# Mutating a nanobody against a BrnT family toxin

The binder covered a surface of strands and adjoining loops on a BrnT family toxin from Cytophagales, bordered by the toxin's N terminus and a helix near its C terminus. Aromatic side chains and prolines lay there among polar and acidic groups.

Target sequence: MAEFQWDSANIKHVIQDYPERANTTEEVESLFDDPKFNPLPDRVDSRGEQQYSGVGRSNQNRLLFVAFSVRNGQIRPISCRPAGRKARDSYAQDQEKTD

Starting nanobody: QVQLVESGGGLVQAGGSLRLSCAASGSIFNILSAGWYRQAPGKERELVAAINSGGRIIYADSVKGRFTISRDNAKNTVYLQMNSLKPEDTAVYYCNFLDRQQIPRYVLYLTYWGKGTPVTVSS

Folding the sequences together gives this model.
């Protein structure tokens, strides 16, 4: 299992600010166990931290878009939301290629 | 320890071409994504191109049609073919890998940066 960094700041932004998304830390973490999870670099922020994003299928069978960074070998989720149409289409293409 | 070794940079005249390579040495298990970034003096580091393990590719608008990213998974190597170079492409180019390591009971996500390879495009 991967190691995750959760503190009050990212719990607030990922989970608490968006109750309608019904995110939990457990479900967000499950995305990183999806063998079809193929993140891309997103941006390097002003502090030099590399951010990534990708689409994964959760342990509750939802397709979710997650943004994250990696700190000290730990995954730090930044945001998580239901995958939009473009992201869902991209995920479906990857399924066909690996099938 | 994984080290990324960049090569292929140098001085080239405008309109010319360069091919950058980024090879990983050491224990890399599964490169989930790789990207090329550049930083010119006085500017922030910017993404140039990236490719993930599923074959999806993204480019900065400023390089579309001129640069091509590719990867050779057997060699843990990523390339950036740079054609139709302009003086504005002058920068230090860095590669970045996101690696996923499966070990007993753990999955580790690790990032690596190269030290950079300078590219100068003269007019």
């Amino acid at each position: 299992m991967a190691e995750f960094q959760w503190d009050s700041a990212n719990i607030k932004h990922v989970i608490q600010d968006y109750p309608e998304r019904a995110n939990t830390t457990e479900e967000v973490e499950s995305l990183f166990d999806d063998p079809k999870f193929n993140p891309l670099p997103d941006r390097v922020d002003s502090r030099g931290e590399q951010q990534y994003s990708g689409v994964g299928r959760s342990n509750q069978n939802r397709l979710l878009f997650v943004a994250f960074s990696v700190r000290n070998g730990q995954i730090r989720p930044i945001s998580c939301r239901p995958a939009g149409r473009k992201a869902r289409d991209s995920y479906a293409q990857d399924q066909e290629k690996t099938d | 320890q994984v080290q990324l070794v960049e090569s292929g940079g140098g001085l080239v005249q405008a309109g010319g071409s360069l091919r950058l390579s980024c090879a990983a040495s050491g224990s890399i298990f599964n490169i989930l994504s790789a990207g090329w970034y550049r930083q010119a003096p006085g500017k922030e580091r910017e993404l140039v191109a990236a490719i993930n393990s599923g074959g999806r590719i993204i480019y900065a608008d400023s390089v579309k049609g001129r640069f091509t990213i590719s990867r050779d998974n057997a060699k843990n190597t990523v390339y950036l073919q740079m054609n139709s170079l302009k003086p504005e492409d002058t920068a230090v180019y860095y590669c970045n890998f996101l690696d996923r390591q499966q070990i007993p009971r753990y999955v580790l996500y690790l990032t690596y940066w190269g030290k950079g390879t300078p590219v100068t495009v003269s007019s």

All structures were computed, and each change in binding reflects how a structure predictor rated that variant's interface, not a measurement. Residues are numbered sequentially along each chain, not by an antibody scheme. Each design was made from the incumbent, the best design so far, and replaced it only if predicted to bind more strongly.

## Design 1: L to G at position 32

Changing L to G at position 32, in CDR1, left the expected binding about the same. The leucine had rested against target P39, whereas glycine made no lasting contact. Binder Y37 gained a hydrogen bond to the backbone of target D42, which may have helped offset the loss. The starting design remained the incumbent.

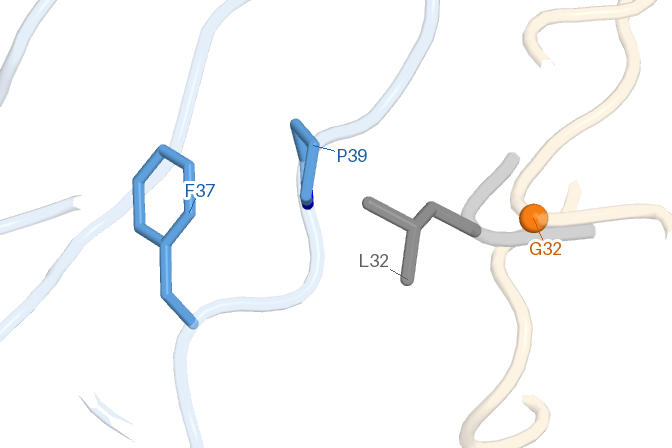
L to G at position 32, with the old side chain gray, the new residue orange, and target F37 and P39 blue. These views use one predicted model apiece and draw its polar contacts as dashes; the discussion ignores those that don't recur across predictions.

## Design 2: R to Y at position 56, L to I at position 98

With R to Y at position 56 (CDR2) and L to I at position 98 (CDR3), the design was expected to be a much weaker binder. Binder R56 had touched target L40 and hydrogen-bonded to target S90; tyrosine only grazed them. Binder L98 had nestled among target P39, Y52 and F68, while isoleucine met P41 and Y52. Either mutation could have been responsible.

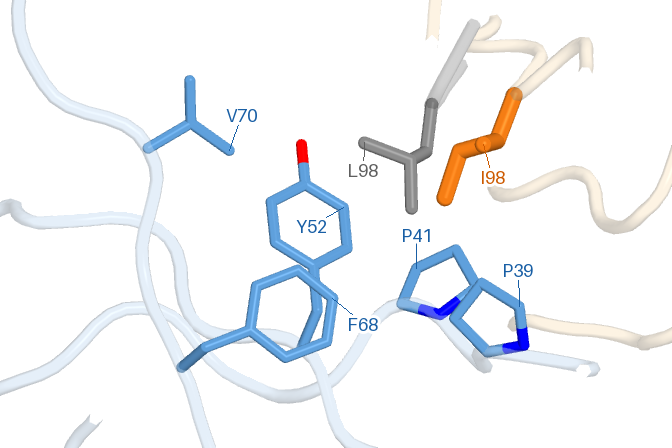
L to I at position 98, with target P39, P41, Y52 and F68.

## Design 3: L to Y at position 98, R to L at position 105, V to Q at position 107

These three CDR3 mutations gave what was expected to be a far weaker binder. In the incumbent, binder L98 occupied a hydrophobic patch, and binder R105 and V107 made backbone hydrogen bonds with target M1. The variant could not be placed reliably on the target, so its contacts offered no explanation.

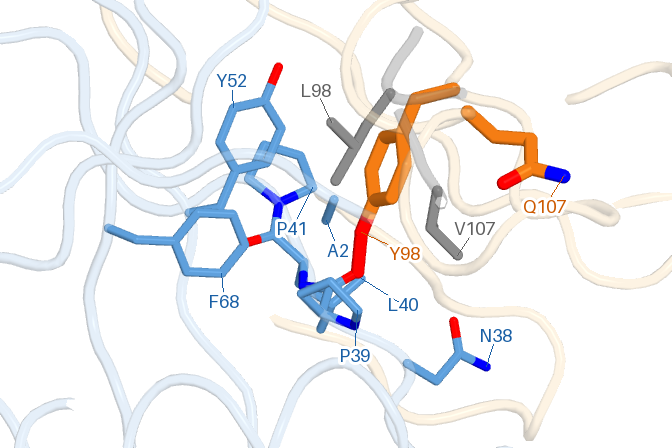
L to Y at position 98 and V to Q at position 107, with target A2, P39, Y52 and F68.

## Design 4: N to D at position 52, L to I at position 98

Much weaker binding was predicted for N to D at position 52 with L to I at position 98. In CDR2, binder N52 had hydrogen-bonded to the backbone of target N38. Aspartate lost that bond and brought a negative charge close to target D94, probably an unfavorable pairing. Isoleucine again lost target P39 and F68, so the blame could not be divided.

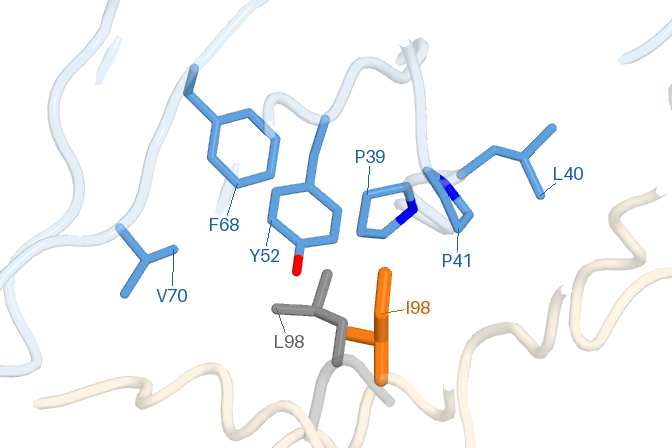
L to I at position 98, with target P39, L40, P41, Y52 and F68.

## Design 5: S to G at position 33, G to R at position 35

This pair of CDR1 mutations was expected to make a much weaker binder. Binder S33 had lightly brushed target P39 to P41 and Y52, and binder G35 had no stable contact. No dependable binding arrangement emerged. Arginine may have been too large for the site, but that remained a guess.

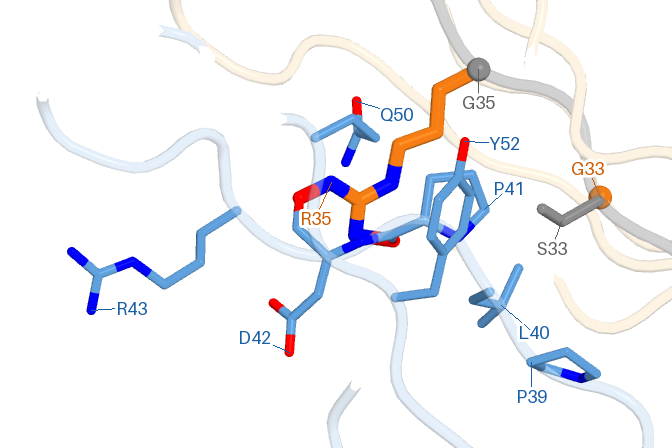
S to G at position 33 and G to R at position 35, with target P39, P41, Q50 and Y52.

## Design 6: V to A at position 107

V to A at position 107 was expected to give neither a stronger nor a weaker binder, and was not kept. Valine had made a backbone hydrogen bond with target M1 and leaned on target A2. Alanine hardly reached either, but binder Y109 picked up the contact with A2, possibly compensating.

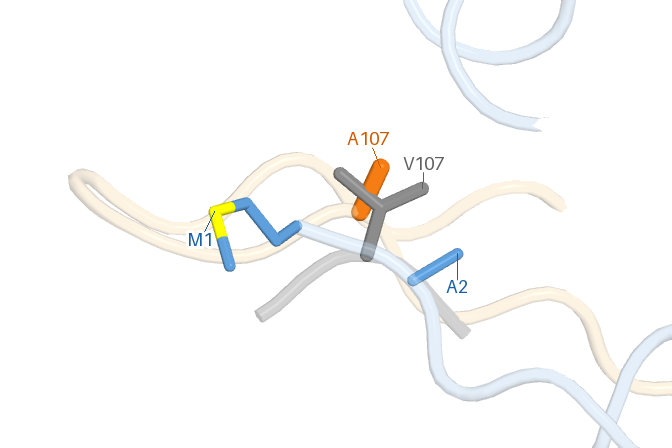
V to A at position 107, with target M1 and A2.

## Design 7: G to V at position 54

Predicted binding was essentially unchanged by G to V at position 54, so the incumbent stood. This CDR2 glycine had only skirted target N38 and D94, and valine settled against both. A nonpolar side chain may gain little from such polar partners.

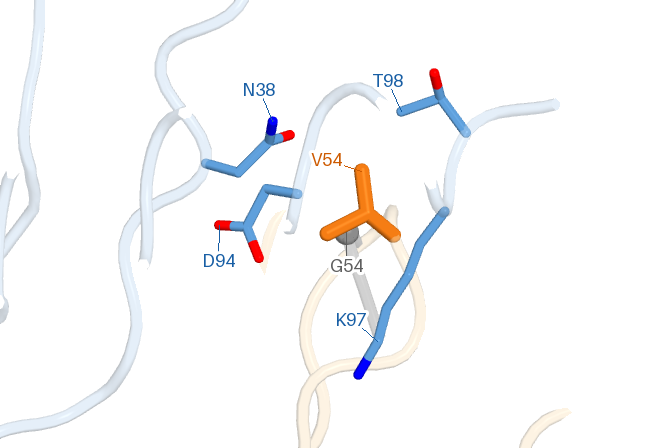
G to V at position 54, with target N38, D94, K97 and T98.

## Design 8: L to I at position 98

On its own, L to I at position 98 was expected to produce a weaker binder. Isoleucine held target Y52 but lost P39 and F68. New hydrogen bonds from binder S33 to the target P39 backbone and from binder N52 to target D94 did not make up the difference. The two side chains are isomers, so shape apparently mattered: leucine branches farther from the backbone.

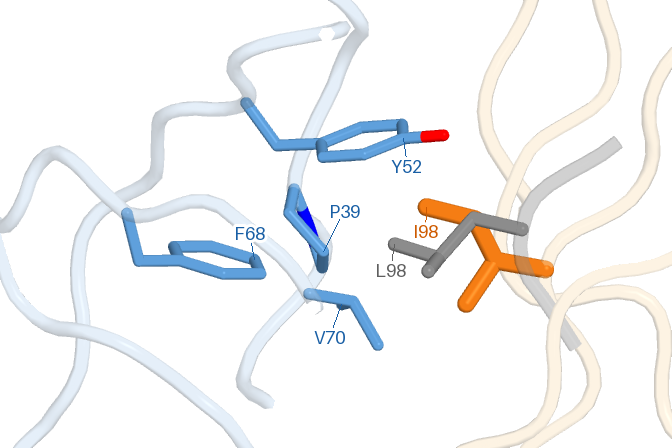
L to I at position 98, with target P39, Y52, F68 and V70.

## Design 9: L to V at position 98

A far weaker binder was expected from L to V at position 98. Of leucine's partners, target P39, Y52 and F68, only Y52 remained. Valine branches close to the backbone like isoleucine and is shorter still, supporting the inference that this patch needed reach as well as hydrophobicity.

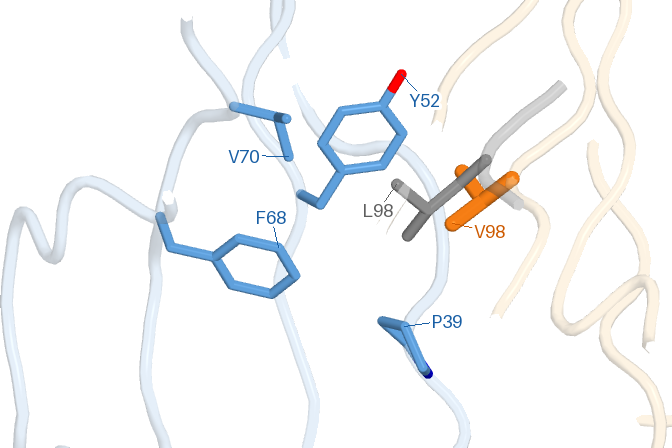
L to V at position 98, with target P39, Y52, F68 and V70.

## Design 10: R to S at position 105, T to S at position 111

The design with these two CDR3 serines was expected to be a stronger binder and became the incumbent. Position 105 kept its backbone hydrogen bond with target M1. Binder T111 had lain against target V70, whereas S111 touched target Y52 and hydrogen-bonded to it. That bond was a plausible source of the gain, although neither mutation was tested alone.

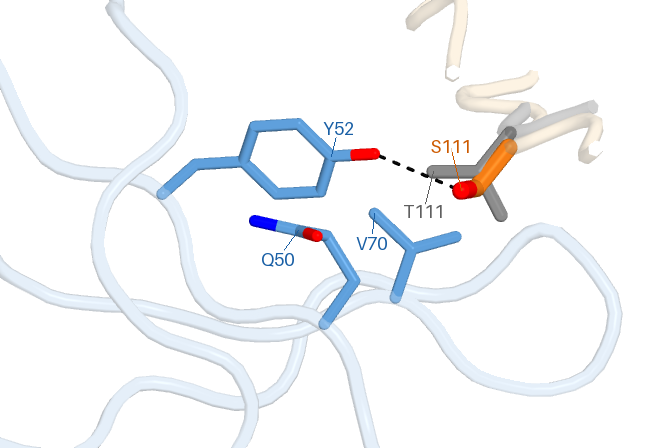
T to S at position 111, with target Q50, Y52 and V70.

## Design 11: G to F at position 35, N to R at position 96

G to F at position 35 with N to R at position 96 weakened the predicted binding. Phenylalanine reached target P41, Q50 and Y52, where glycine had scarcely met P41. However, arginine lost the hydrogen bond from binder N96 to target Y52, and binder Y37 lost its bond to target Q50. The added bulk seemed to disrupt useful polar contacts.

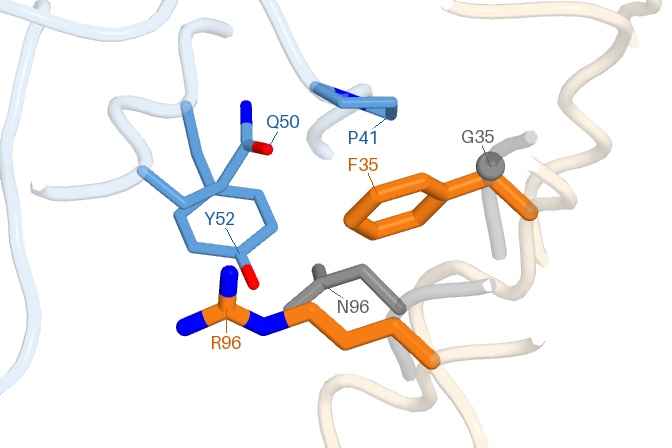
G to F at position 35 and N to R at position 96, with target P41, Q50 and Y52.

## Design 12: L to V at position 32, L to I at position 98

Replacing these two leucines was expected to yield a much weaker binder. Binder V32 preserved the contact with target P39, but binder I98 again kept only target Y52. Binder V107 also lost its backbone bond with target M1. The result fitted the earlier cost of isoleucine, though the contacts did not clearly explain the larger drop.

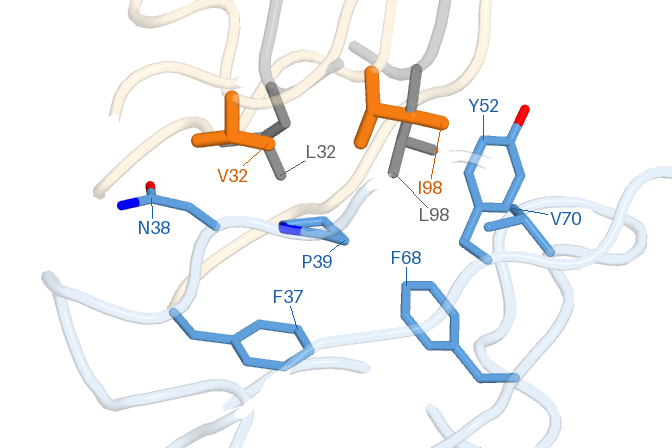
L to V at position 32 and L to I at position 98, with target P39, Y52 and F68.

## Design 13: R to N at position 56, V to I at position 107

With R to N at position 56 and V to I at position 107, the nanobody was expected to be a weaker binder. Asparagine gave up arginine's packing against target S90 but hydrogen-bonded to target S90 and D94. Isoleucine kept the backbone bond with target M1 and reached target D33. Binder Y109 lost its backbone bond with target G73, one possible cost.

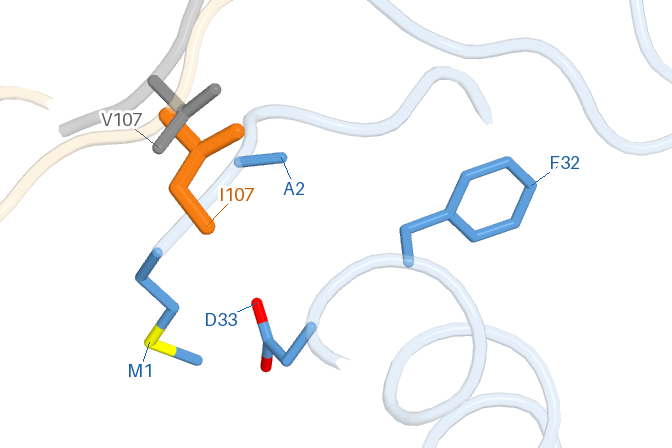
V to I at position 107, with target M1, A2, F32 and D33.

## Design 14: S to F at position 33

A weaker binder was expected after S to F at position 33. Serine had touched target P41, and phenylalanine added target Y52, while binder framework residue W113 lost target V44. The ring may have shifted the nanobody's seating, outweighing its extra contact.

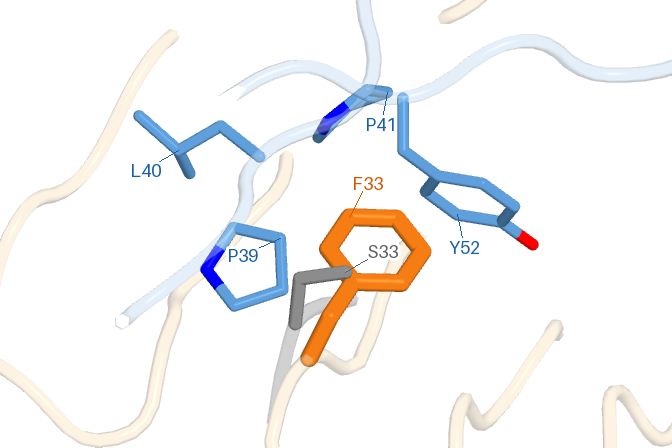
S to F at position 33, with target P39, L40, P41 and Y52.

## Design 15: G to S at position 54, I to K at position 58, L to I at position 98

Together, these mutations were expected to make a weaker binder. Two previously marginal CDR2 positions gained partners: binder S54 hydrogen-bonded to target D94, and binder K58 formed a salt bridge with target D42. Binder I98 once more lost target P39 and F68, which probably masked any benefit.

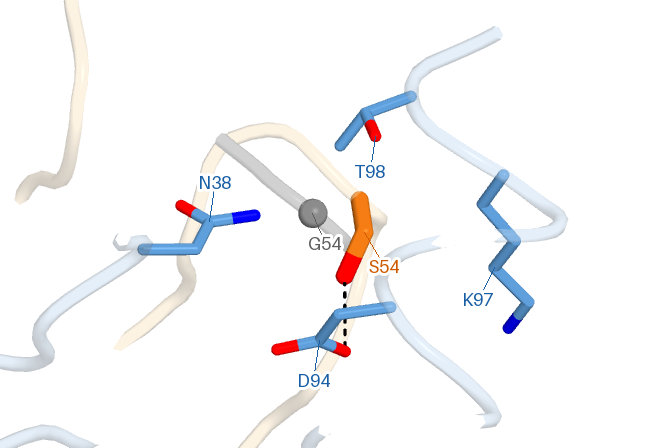
G to S at position 54, with target N38, D94, K97 and T98.

## Design 16: Y to R at position 106

Y to R at position 106 was expected to give a stronger binder and was carried forward. The CDR3 tyrosine had made only glancing contact with target M1. Arginine formed a salt bridge with target E3, suggesting that a long, positive side chain suited this acidic spot. Binder L98 also gained contact with target V70.

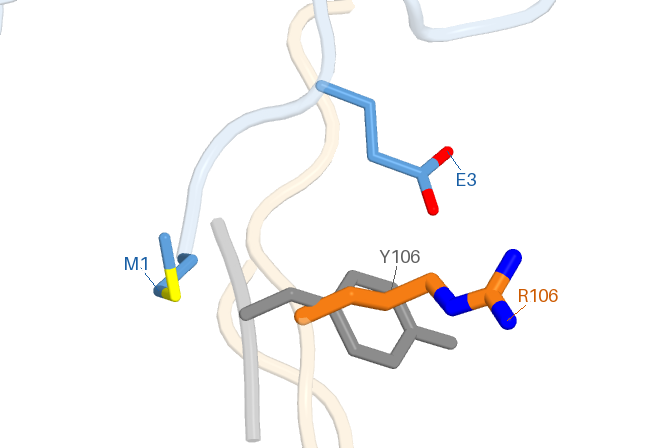
Y to R at position 106, with target M1 and E3.

## Design 17: V to I at position 107, L to Y at position 110

Stronger binding was predicted for V to I at position 107 with L to Y at position 110, and both joined the incumbent. Isoleucine reproduced valine's contacts with target M1 and A2. Tyrosine lay against target G73, which leucine had hardly touched; glycine leaves its backbone accessible to a flat ring. This pointed toward binder Y110 without isolating its effect.

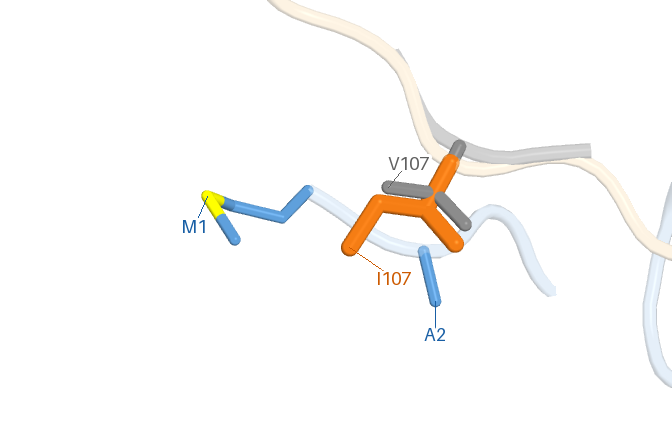
V to I at position 107, with target M1 and A2.

## Design 18: L to Y at position 32, G to V at position 54, I to T at position 57

This triple mutant was expected to be a stronger binder and replaced the incumbent. Binder Y32 kept leucine's contact with target P39 and added a hydrogen bond to the target F37 backbone. Binder V54 traded glycine's backbone bond to target N38 for packing against target N38, D94, K97 and T98, while binder N52 and R56 also engaged D94. Position 57 had no lasting contact before or after. Valine at 54 had been neutral in the starting design, and no single mutation could be credited here.

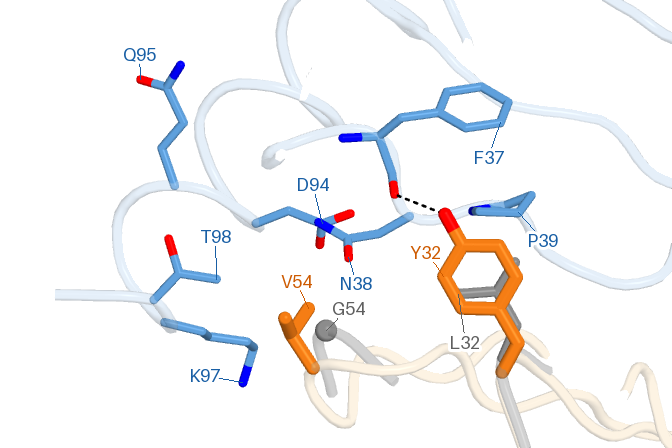
L to Y at position 32 and G to V at position 54, with target F37, N38, P39, D94, K97 and T98.

## The resulting nanobody

Design 18 was the best overall, with a confidently modelled interface, and was expected to be a much stronger binder than the start. It carried the new residues Y32, V54, T57, S105, R106, I107, Y110 and S111.

Final sequence: QVQLVESGGGLVQAGGSLRLSCAASGSIFNIYSAGWYRQAPGKERELVAAINSVGRTIYADSVKGRFTISRDNAKNTVYLQMNSLKPEDTAVYYCNFLDRQQIPSRILYYSYWGKGTPVTVSS

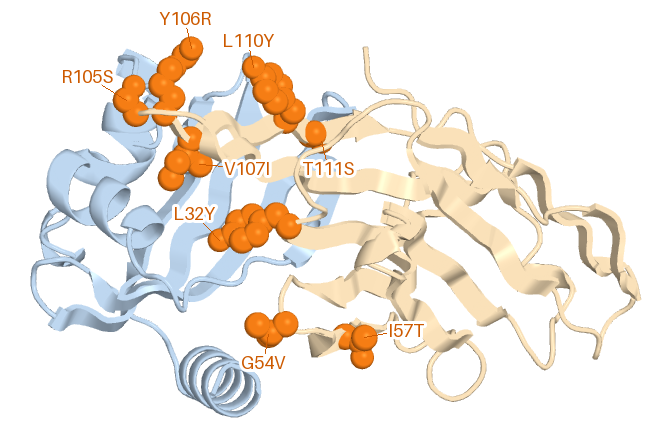
The final complex, with the target pale blue, the binder pale orange and the side chains that differ from the start as orange spheres.

## What this target wanted from a binder

The predictions most consistently favored leucine at binder position 98, which finished against target Y52, F68 and V70. Around it they favored hydrogen-bonding side chains: binder N96 and S111 for target Y52, framework Y37 of the binder for target Q50, and binder N52 and S53 for target N38.

Toward the edges, they favored arginine at binder position 106 opposite target E3, the only gain traced to a single mutation. Binder R56 likewise finished in a salt bridge, with target D94. Binder positions 105, 107 and 109 supplied backbone bonds to target M1 and G73. Tyrosines at binder positions 32 and 110 and valine at 54 were favored only as parts of combinations.

The predictions argued against isoleucine or valine at binder position 98 and phenylalanine at 33. Less certainly, because the mutations came in groups, they argued against bulky residues at binder positions 35 and 96, replacing binder R56, and placing an aspartate beside target D94.